# Editing a nanobody against a PABS domain-containing protein

The target is a PABS domain-containing protein from Candidatus Pelagibacteraceae.

Target sequence: MQCIWGDAFESIKSANEDTYDQIFIDLNDDQFCIDLAAKNMDSLVRILKPKGVITAQVGSQDKKPQQVENWLNVFNHYFGNTNLSRVYIPSFDCSWNFSSSINH

Starting nanobody, numbered sequentially along the chain: QVQLAESGGGLVQPGGSLRLSCSASGGELSKLPLGWYRQAPGKQRELVASIRKKSSGGTNYADSVKGRFTISRDNVEKRVYLEMNNLKPEDTAVYYCNALEGTEAYWGQGTQVTVSS

Here is the predicted structure of the unmutated complex.
């Protein structure tokens, strides 16, 4: 998903709590998009059901290691348990990381 | 920019208690997630406890400290606390106060907690 400004975050803020079983975040590696999503993490936690799963593409540790680490710190802060997966993407000749966390 | 300073560390016997305090200045701290992390020698820094901003509420604890540690915040005095009870030797570490703004993490200098066996 490309970063969608305004409409997506307004929908997240107005959605009912405990509504979704899963949330998947697929943002480009633009730091502005990542920061905006991180600043809205309280809203994402609110709309995710207890025991719901949030998964994010957190970027390439080969290209932007500090950005990946910062993103993972956010998930660890909110959930305490974060599973990191690394996927090699042959068409881009690089690795990408995915994190998954379970809401309480 | 947010600046954090920890205090309250020290040497304590197993089974003892400590209360850590973190003072904060700069930024709108009441609107930021806050937490305590710790780092034992030779280990990676790990989350101990976190507390969400006041409006959303909620806390999270590492499994190893649940039932023994309590995080709290005072938004008026711009402080975050960690009440540590029934301390064990494995709790020995440098404890860091943390605040998040977006993906940017702010850290204090750390306060040493030593639980002697």
């Amino acid at each position: 998903m490309q970063c969608i400004w305004g409409d997506a975050f307004e929908s997240i803020k107005s959605a009912n709590e405990d509504t979704y079983d899963q949330i998947f975040i697929d943002l480009n590696d633009d730091q502005f998009c990542i920061d905006l999503a991180a600043k809205n993490m309280d809203s994402l936690v609110r709309i995710l059901k207890p025991k719901g799963v949030i998964t994010a593409q957190v970027g390439s540790q080969d290209k932007k290691p500090q950005q990946v680490e910062n993103w993972l710190n956010v998930f660890n802060h909110y959930f305490g348990n974060t599973n990191l997966s690394r996927v090699y993407i042959p068409s881009f000749d690089c690795s990408w990381n995915f994190s998954s966390s379970i809401n309480h | 920019q947010v600046q954090l300073a920890e205090s309250g560390g020290g040497l304590v016997q197993p089974g003892g208690s400590l209360r850590l305090s973190c003072s904060a200045s700069g930024g709108e701290l009441s609107k930021l997630p806050l937490g305590w992390y710790r780092q034992a020698p030779g280990k990676q820094r790990e989350l101990v406890a976190s507390i969400r901003k006041k409006s959303s509420g909620g806390t999270n604890y590492a499994d190893s400290v649940k039932g023994r540690f309590t995080i709290s915040r005072d938004n008026v005095e711009k402080r975050v606390y960690l009440e540590m009870n029934n301390l064990k030797p494995e709790d020995t570490a440098v404890y860091y106060c943390n605040a998040l703004e977006g993906t940017e993490a702010y850290w204090g200098q750390g306060t040493q907690v030593t639980v002697s066996s």

Every structure and outcome here comes from computation, and none has been measured.

## Trial 1: G35E

The starting design has no reliable placement on the target, so G35 in its CDR1 has no known partners. What does G35E do? The variant is inferior by the score and also lacks a reliable placement, leaving no contacts to explain the drop. The start remains the parent sequence, the design on which the next edits are made.

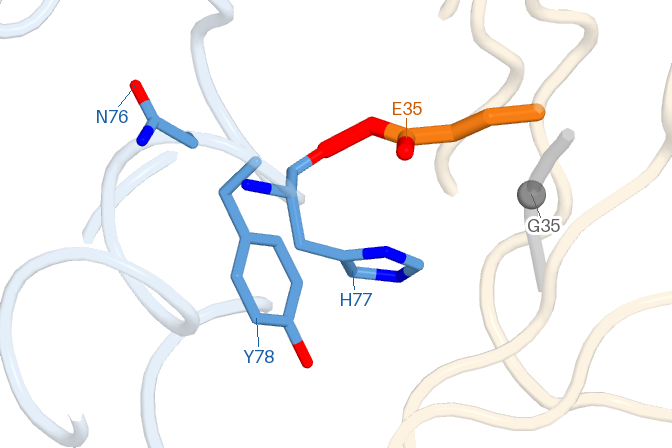
G35E, with the old residue in gray, the new one in orange and target N76, H77 and Y78 in blue. The close-ups each come from a single predicted structure, whose polar contacts are dashed; only those that persist from model to model count as bonds in the text.

## Trial 2: T103F/E104Y

What happens when T103F/E104Y puts aromatic rings at two CDR3 positions with no established contacts? The result is far superior by the score and becomes the parent sequence.

A defined complex emerges, in which binder F103 nestles among target I34, A38, Q67, N70, W71 and V74, while binder Y104 hydrogen-bonds to target Q31. The phenyl ring probably anchors the loop by covering a largely nonpolar patch between helices, although this trial cannot divide the credit between the edits.

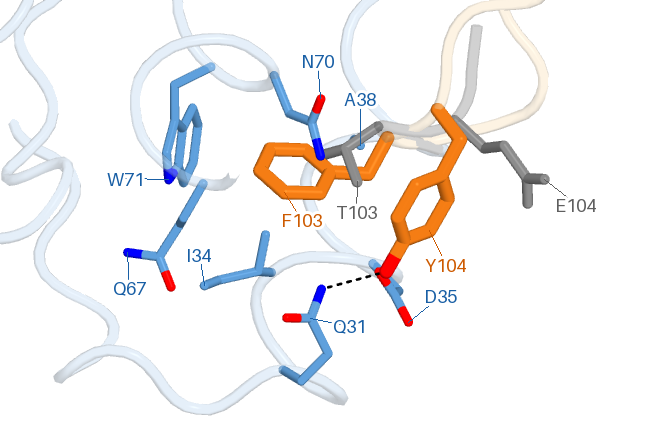
T103F/E104Y with target Q31, I34, D35, A38, Q67, N70 and W71.

## Trial 3: L100E

Binder L100, in CDR3, rests against target V74 and H77. How does L100E fare there? It is far inferior by the score and is discarded. The nanobody no longer settles convincingly on the target, plausibly because a carboxylate is costly to bury where leucine covers a valine and a histidine ring.

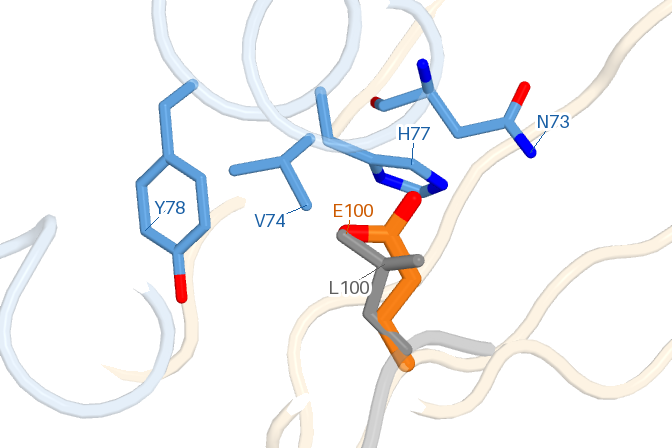
L100E laid onto the parent's pose, with target N73, V74, H77 and Y78.

## Trial 4: E28D/L29F/E101D

Binder E28 and L29 in CDR1 and E101 in CDR3 make no consistent contact with the target. Does E28D/L29F/E101D make a difference? The variant is superior by the score, and all three edits enter the parent sequence.

Binder D28 and F29 stay off the interface, while D101 grazes target D35 and K39. Elsewhere, binder R52 meets target V45, binder S56 meets target D42, and the backbone of binder F103 hydrogen-bonds to target D35. Binder P33 and N60 let go of target Y78 and G80, respectively. The loops seem to settle differently, but no single edit can be credited.

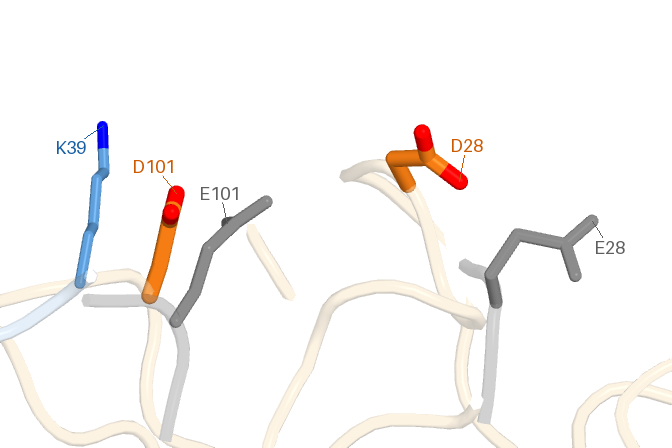
E101D and E28D, with target K39.

## Trial 5: L34I/K53Y/G102S

In the binder, L34 of CDR1 brushes target H77, K53 of CDR2 brushes target K39 and D42, and G102 of CDR3 lies lightly against target D35, A38, K39 and V74. What comes of L34I/K53Y/G102S? By the score it is far inferior, so the parent sequence stands.

Binder I34 still brushes target H77, binder Y53 only skims target D42, and binder S102 presses on target K39. The nanobody gains contacts at target Y78 and G80, but its R52 leaves target V45 and its S56 leaves target D42. Removing a positive charge beside an aspartate may hurt, as may crowding the glycine's position.

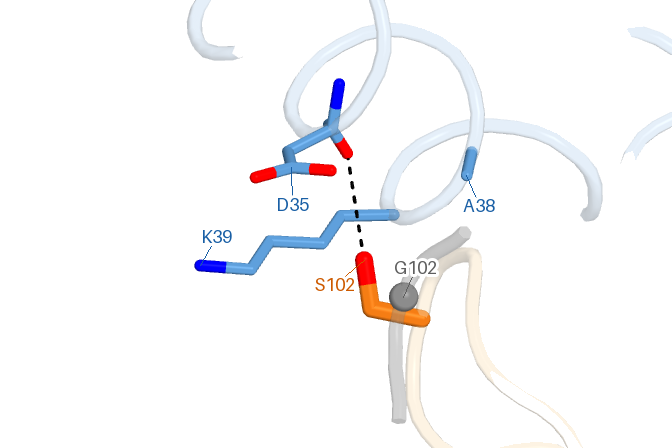
G102S with target D35, A38 and K39.

## Trial 6: L32F

Binder L32, in CDR1, has no regular partner on the target. What does the larger ring of L32F bring? The variant is about level by the score and is not kept. Binder F32 also finds no partner, which may be why the swap matters little. Contacts shift elsewhere, including a new salt bridge from binder R45 to target E69, without a net benefit.

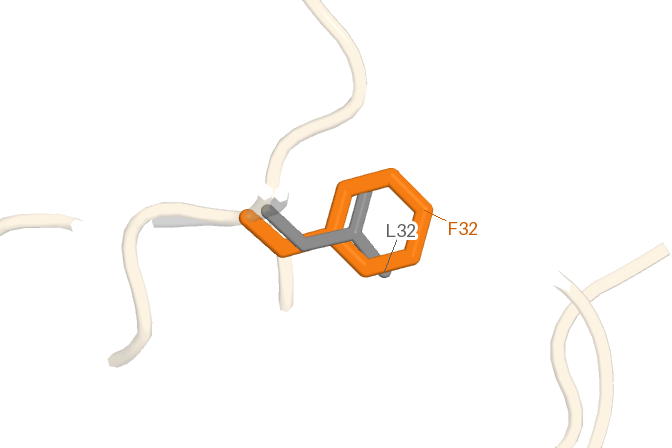
L32F, with no target residue close enough to be drawn.

## Trial 7: Y104R

Binder Y104 hydrogen-bonds to target Q31. How does Y104R, which offers a charged hydrogen-bond donor, compare? It proves inferior by the score, and tyrosine stays.

The arginine makes no lasting contact, and packing is lost between binder F103 and target D35 and between binder A105 and target N73. A stiff ring may hold this stretch of CDR3 in place better than a long, flexible chain.

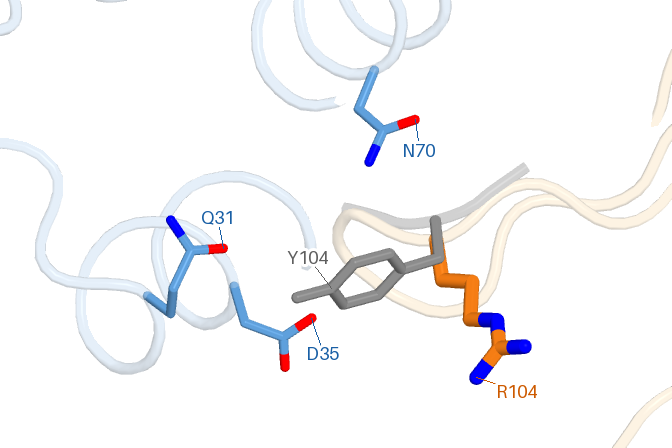
Y104R with target Q31, D35 and N70.

## Trial 8: S50G/L100G/D101E

Binder S50, in CDR2, touches target H77 and hydrogen-bonds to its backbone. Binder L100 covers target V74 and H77, and binder D101 grazes target D35 and K39. Where does S50G/L100G/D101E lead? This combination is far inferior by the score and is dropped.

No dependable complex is predicted. The glycines remove both polar and nonpolar contacts around target H77, a likely cause, though the edits are not separated here.

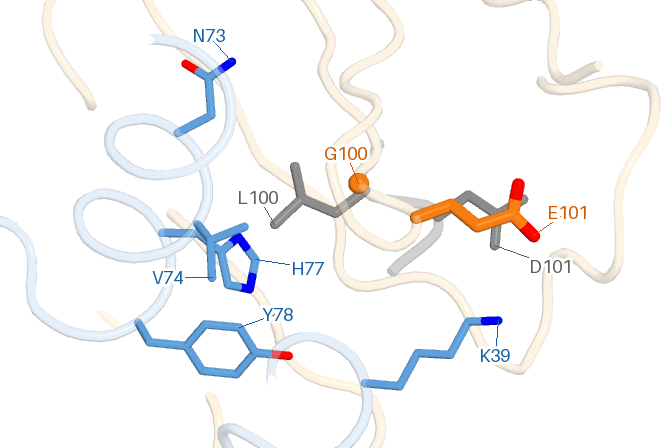
L100G and D101E laid onto the parent's pose, with target K39, N73, V74, H77 and Y78.

## Trial 9: G102Y

Binder G102 makes only glancing contact with target D35, A38, K39 and V74. What if G102Y gives it a large side chain? The outcome is far inferior by the score, and the parent sequence keeps glycine.

The tyrosine does lie against target A38 and K39, but binder F103 loses its backbone hydrogen bond to target D35, and binder S56 parts from target D42. That last loss also accompanies serine at 102 in trial 5, suggesting that a side chain here pushes the nanobody out of position.

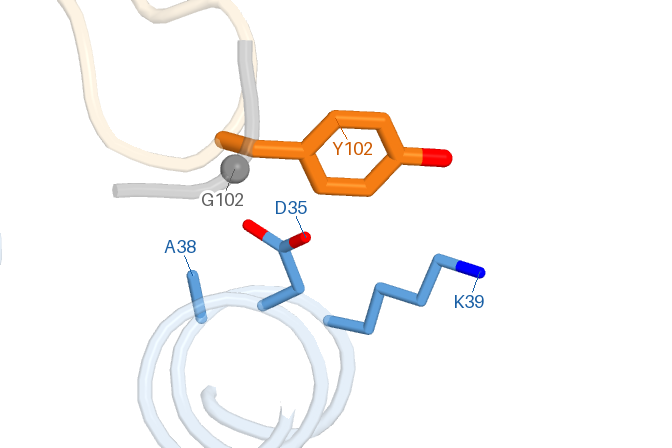
G102Y with target D35, A38 and K39.

## Trial 10: P33G

Binder P33, in CDR1, leans on target H77. What follows when P33G trades its rigid ring for glycine? The edit is superior by the score and joins the parent sequence.

Glycine only skims target H77, but binder R52 and K53 gain hydrogen bonds to the backbones of target Y78 and K39, respectively, and binder N60 returns to target G80. Less bulk or more backbone freedom probably lets neighboring CDR2 seat more closely.

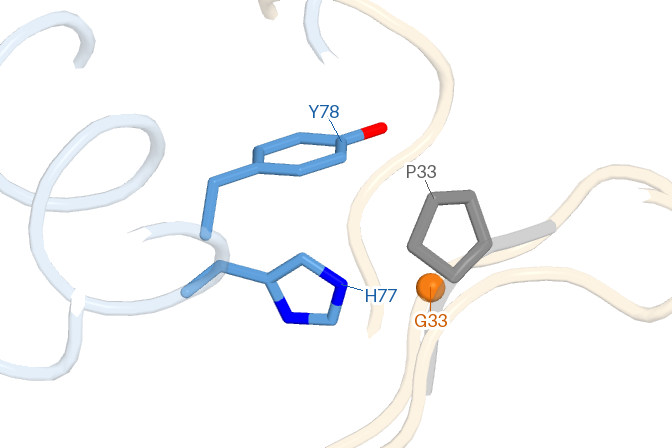
P33G with target H77 and Y78.

## Trial 11: G33N/S56A/L100W

Binder G33 skims target H77, binder S56 hydrogen-bonds to target D42, and binder L100 now covers target N73, V74 and H77. How does G33N/S56A/L100W turn out? Far inferior by the score, it is set aside.

The nanobody's placement becomes uncertain. Tryptophan may be too large for the leucine's site, but alanine also removes a hydroxyl and asparagine adds bulk, so any of them could contribute.

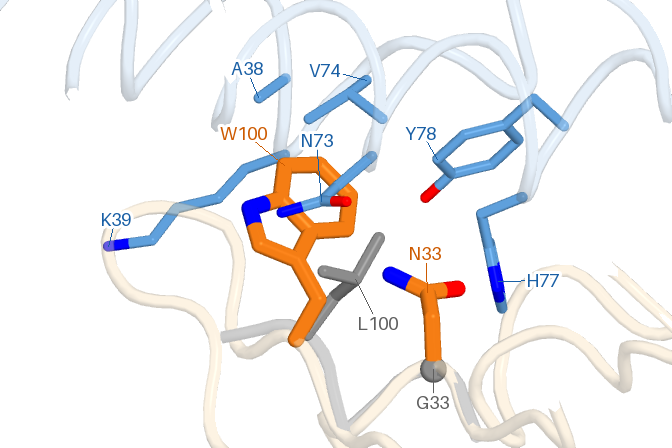
L100W and G33N laid onto the parent's pose, with target A38, K39, N73, V74, H77 and Y78.

## Trial 12: S56M/L100Q/F103N

Binder S56 and L100 have those same partners, while binder F103 sits among target I34, D35, A38, Q67, N70 and W71. What is the effect of S56M/L100Q/F103N? The variant is far inferior by the score, leaving the parent sequence unchanged.

No trustworthy arrangement emerges. Polar amides probably substitute poorly for the hydrophobic CDR3 residues, and methionine lacks serine's hydroxyl, but their separate costs are unknown.

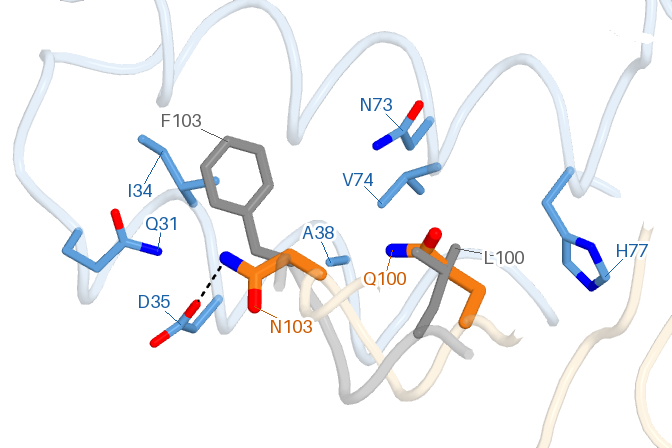
F103N and L100Q with target Q31, I34, D35, A38, N73, V74 and H77.

## Trial 13: F103Y/Y104H

Binder F103 reaches target A38, Q67 and W71 within its patch, while binder Y104 hydrogen-bonds to target Q31 and rests on target D35. What happens with F103Y/Y104H, which keeps both positions aromatic? By the score the pair is far inferior, and neither edit is retained.

Binder Y103 takes over the bond to target Q31 but loses target A38, Q67 and W71, along with its backbone bond to target D35. Binder H104 finds no stable partner. The added hydroxyl may draw the ring out of its nonpolar seat, though losing the tyrosine at 104 could matter too.

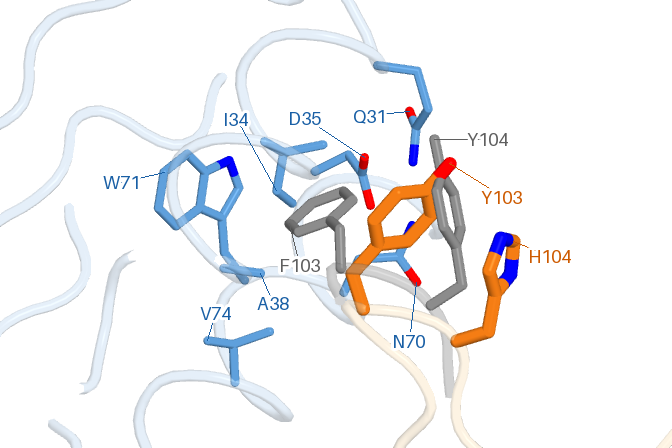
F103Y/Y104H with target Q31, I34, D35, A38, N70, W71 and V74.

## Trial 14: G33L/R52G/S56D

Binder R52 forms a salt bridge with target D42 and lies along target V45 and Y78. Binder S56 also bonds to target D42, and binder G33 skims target H77. How does G33L/R52G/S56D compare? It is inferior by the score and is not carried forward.

Binder L33 contacts target H77 and Y78, but binder G52 hardly reaches the target and D56 has no consistent partner. Binder K53 also loses its salt bridge to target D42. Removing a positive charge and adding a negative one probably makes CDR2 a poorer match for that aspartate.

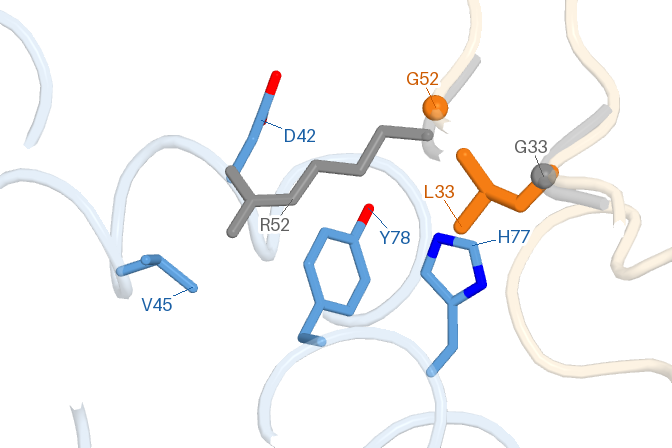
R52G and G33L with target D42, V45, H77 and Y78.

## Trial 15: D101N

Binder D101 grazes target D35 and K39. Does neutralizing it with D101N matter? The two designs are about even by the score, so the parent sequence keeps aspartate. Asparagine makes the same light contacts, suggesting that the charge here contributes little overall.

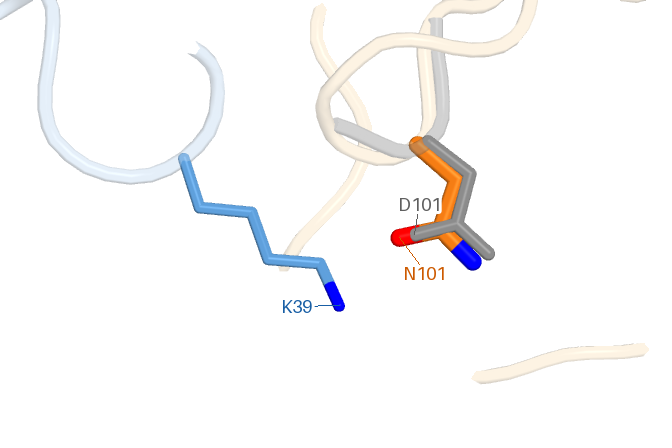
D101N with target K39.

## Trial 16: L100F

Binder L100 covers target N73, V74 and H77. What does L100F, an exchange of one hydrophobic residue for another, produce? The variant is far inferior by the score, and leucine stays.

The complex is no longer predicted with confidence. Hydrophobicity alone appears insufficient, and the site probably favors leucine's size and branched shape, consistent with the glutamate, glycine, tryptophan and glutamine variants.

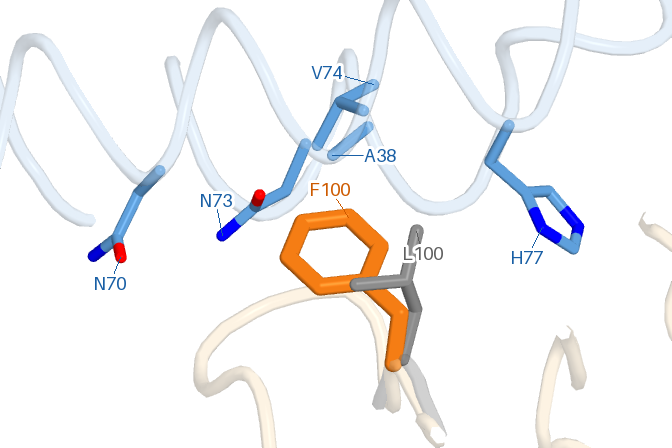
L100F laid onto the parent's pose, with target A38, N70, N73, V74 and H77.

## What this target wants from a binder

The best design is that of trial 10, carrying E28D/L29F/P33G/E101D/T103F/E104Y. It is far superior to the start by the score, and its interface is predicted with moderate confidence.

Final sequence: QVQLAESGGGLVQPGGSLRLSCSASGGDFSKLGLGWYRQAPGKQRELVASIRKKSSGGTNYADSVKGRFTISRDNVEKRVYLEMNNLKPEDTAVYYCNALDGFYAYWGQGTQVTVSS

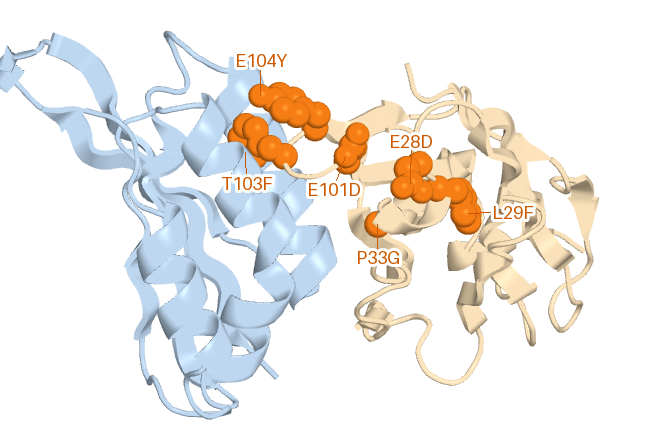
The final complex, with the target in pale blue, the binder in pale orange and side chains that differ from the start as orange spheres.

The predictions favor a CDR3 that fits closely against the target's helices. That means leucine at binder position 100 over target N73, V74 and H77, phenylalanine at 103 against target I34, A38 and W71, and tyrosine at 104 to bond with target Q31.

In CDR2 they favor polar and positive residues, with binder R52, K53 and S56 gathered around target D42 and binder S50 bonded to the backbone of target H77. The framework's R45, L47 and N60 extend the interface to target E69, N76 and G80, though no trial tests them.

The predictions also favor leaving room, with glycine at binder positions 33 and 102, while 32 and 101 tolerate the conservative swaps tried alone. They argue against adding a side chain at 102, replacing the leucine at 100, making 103 more polar, giving up the tyrosine at 104, or stripping positive charge from around target D42.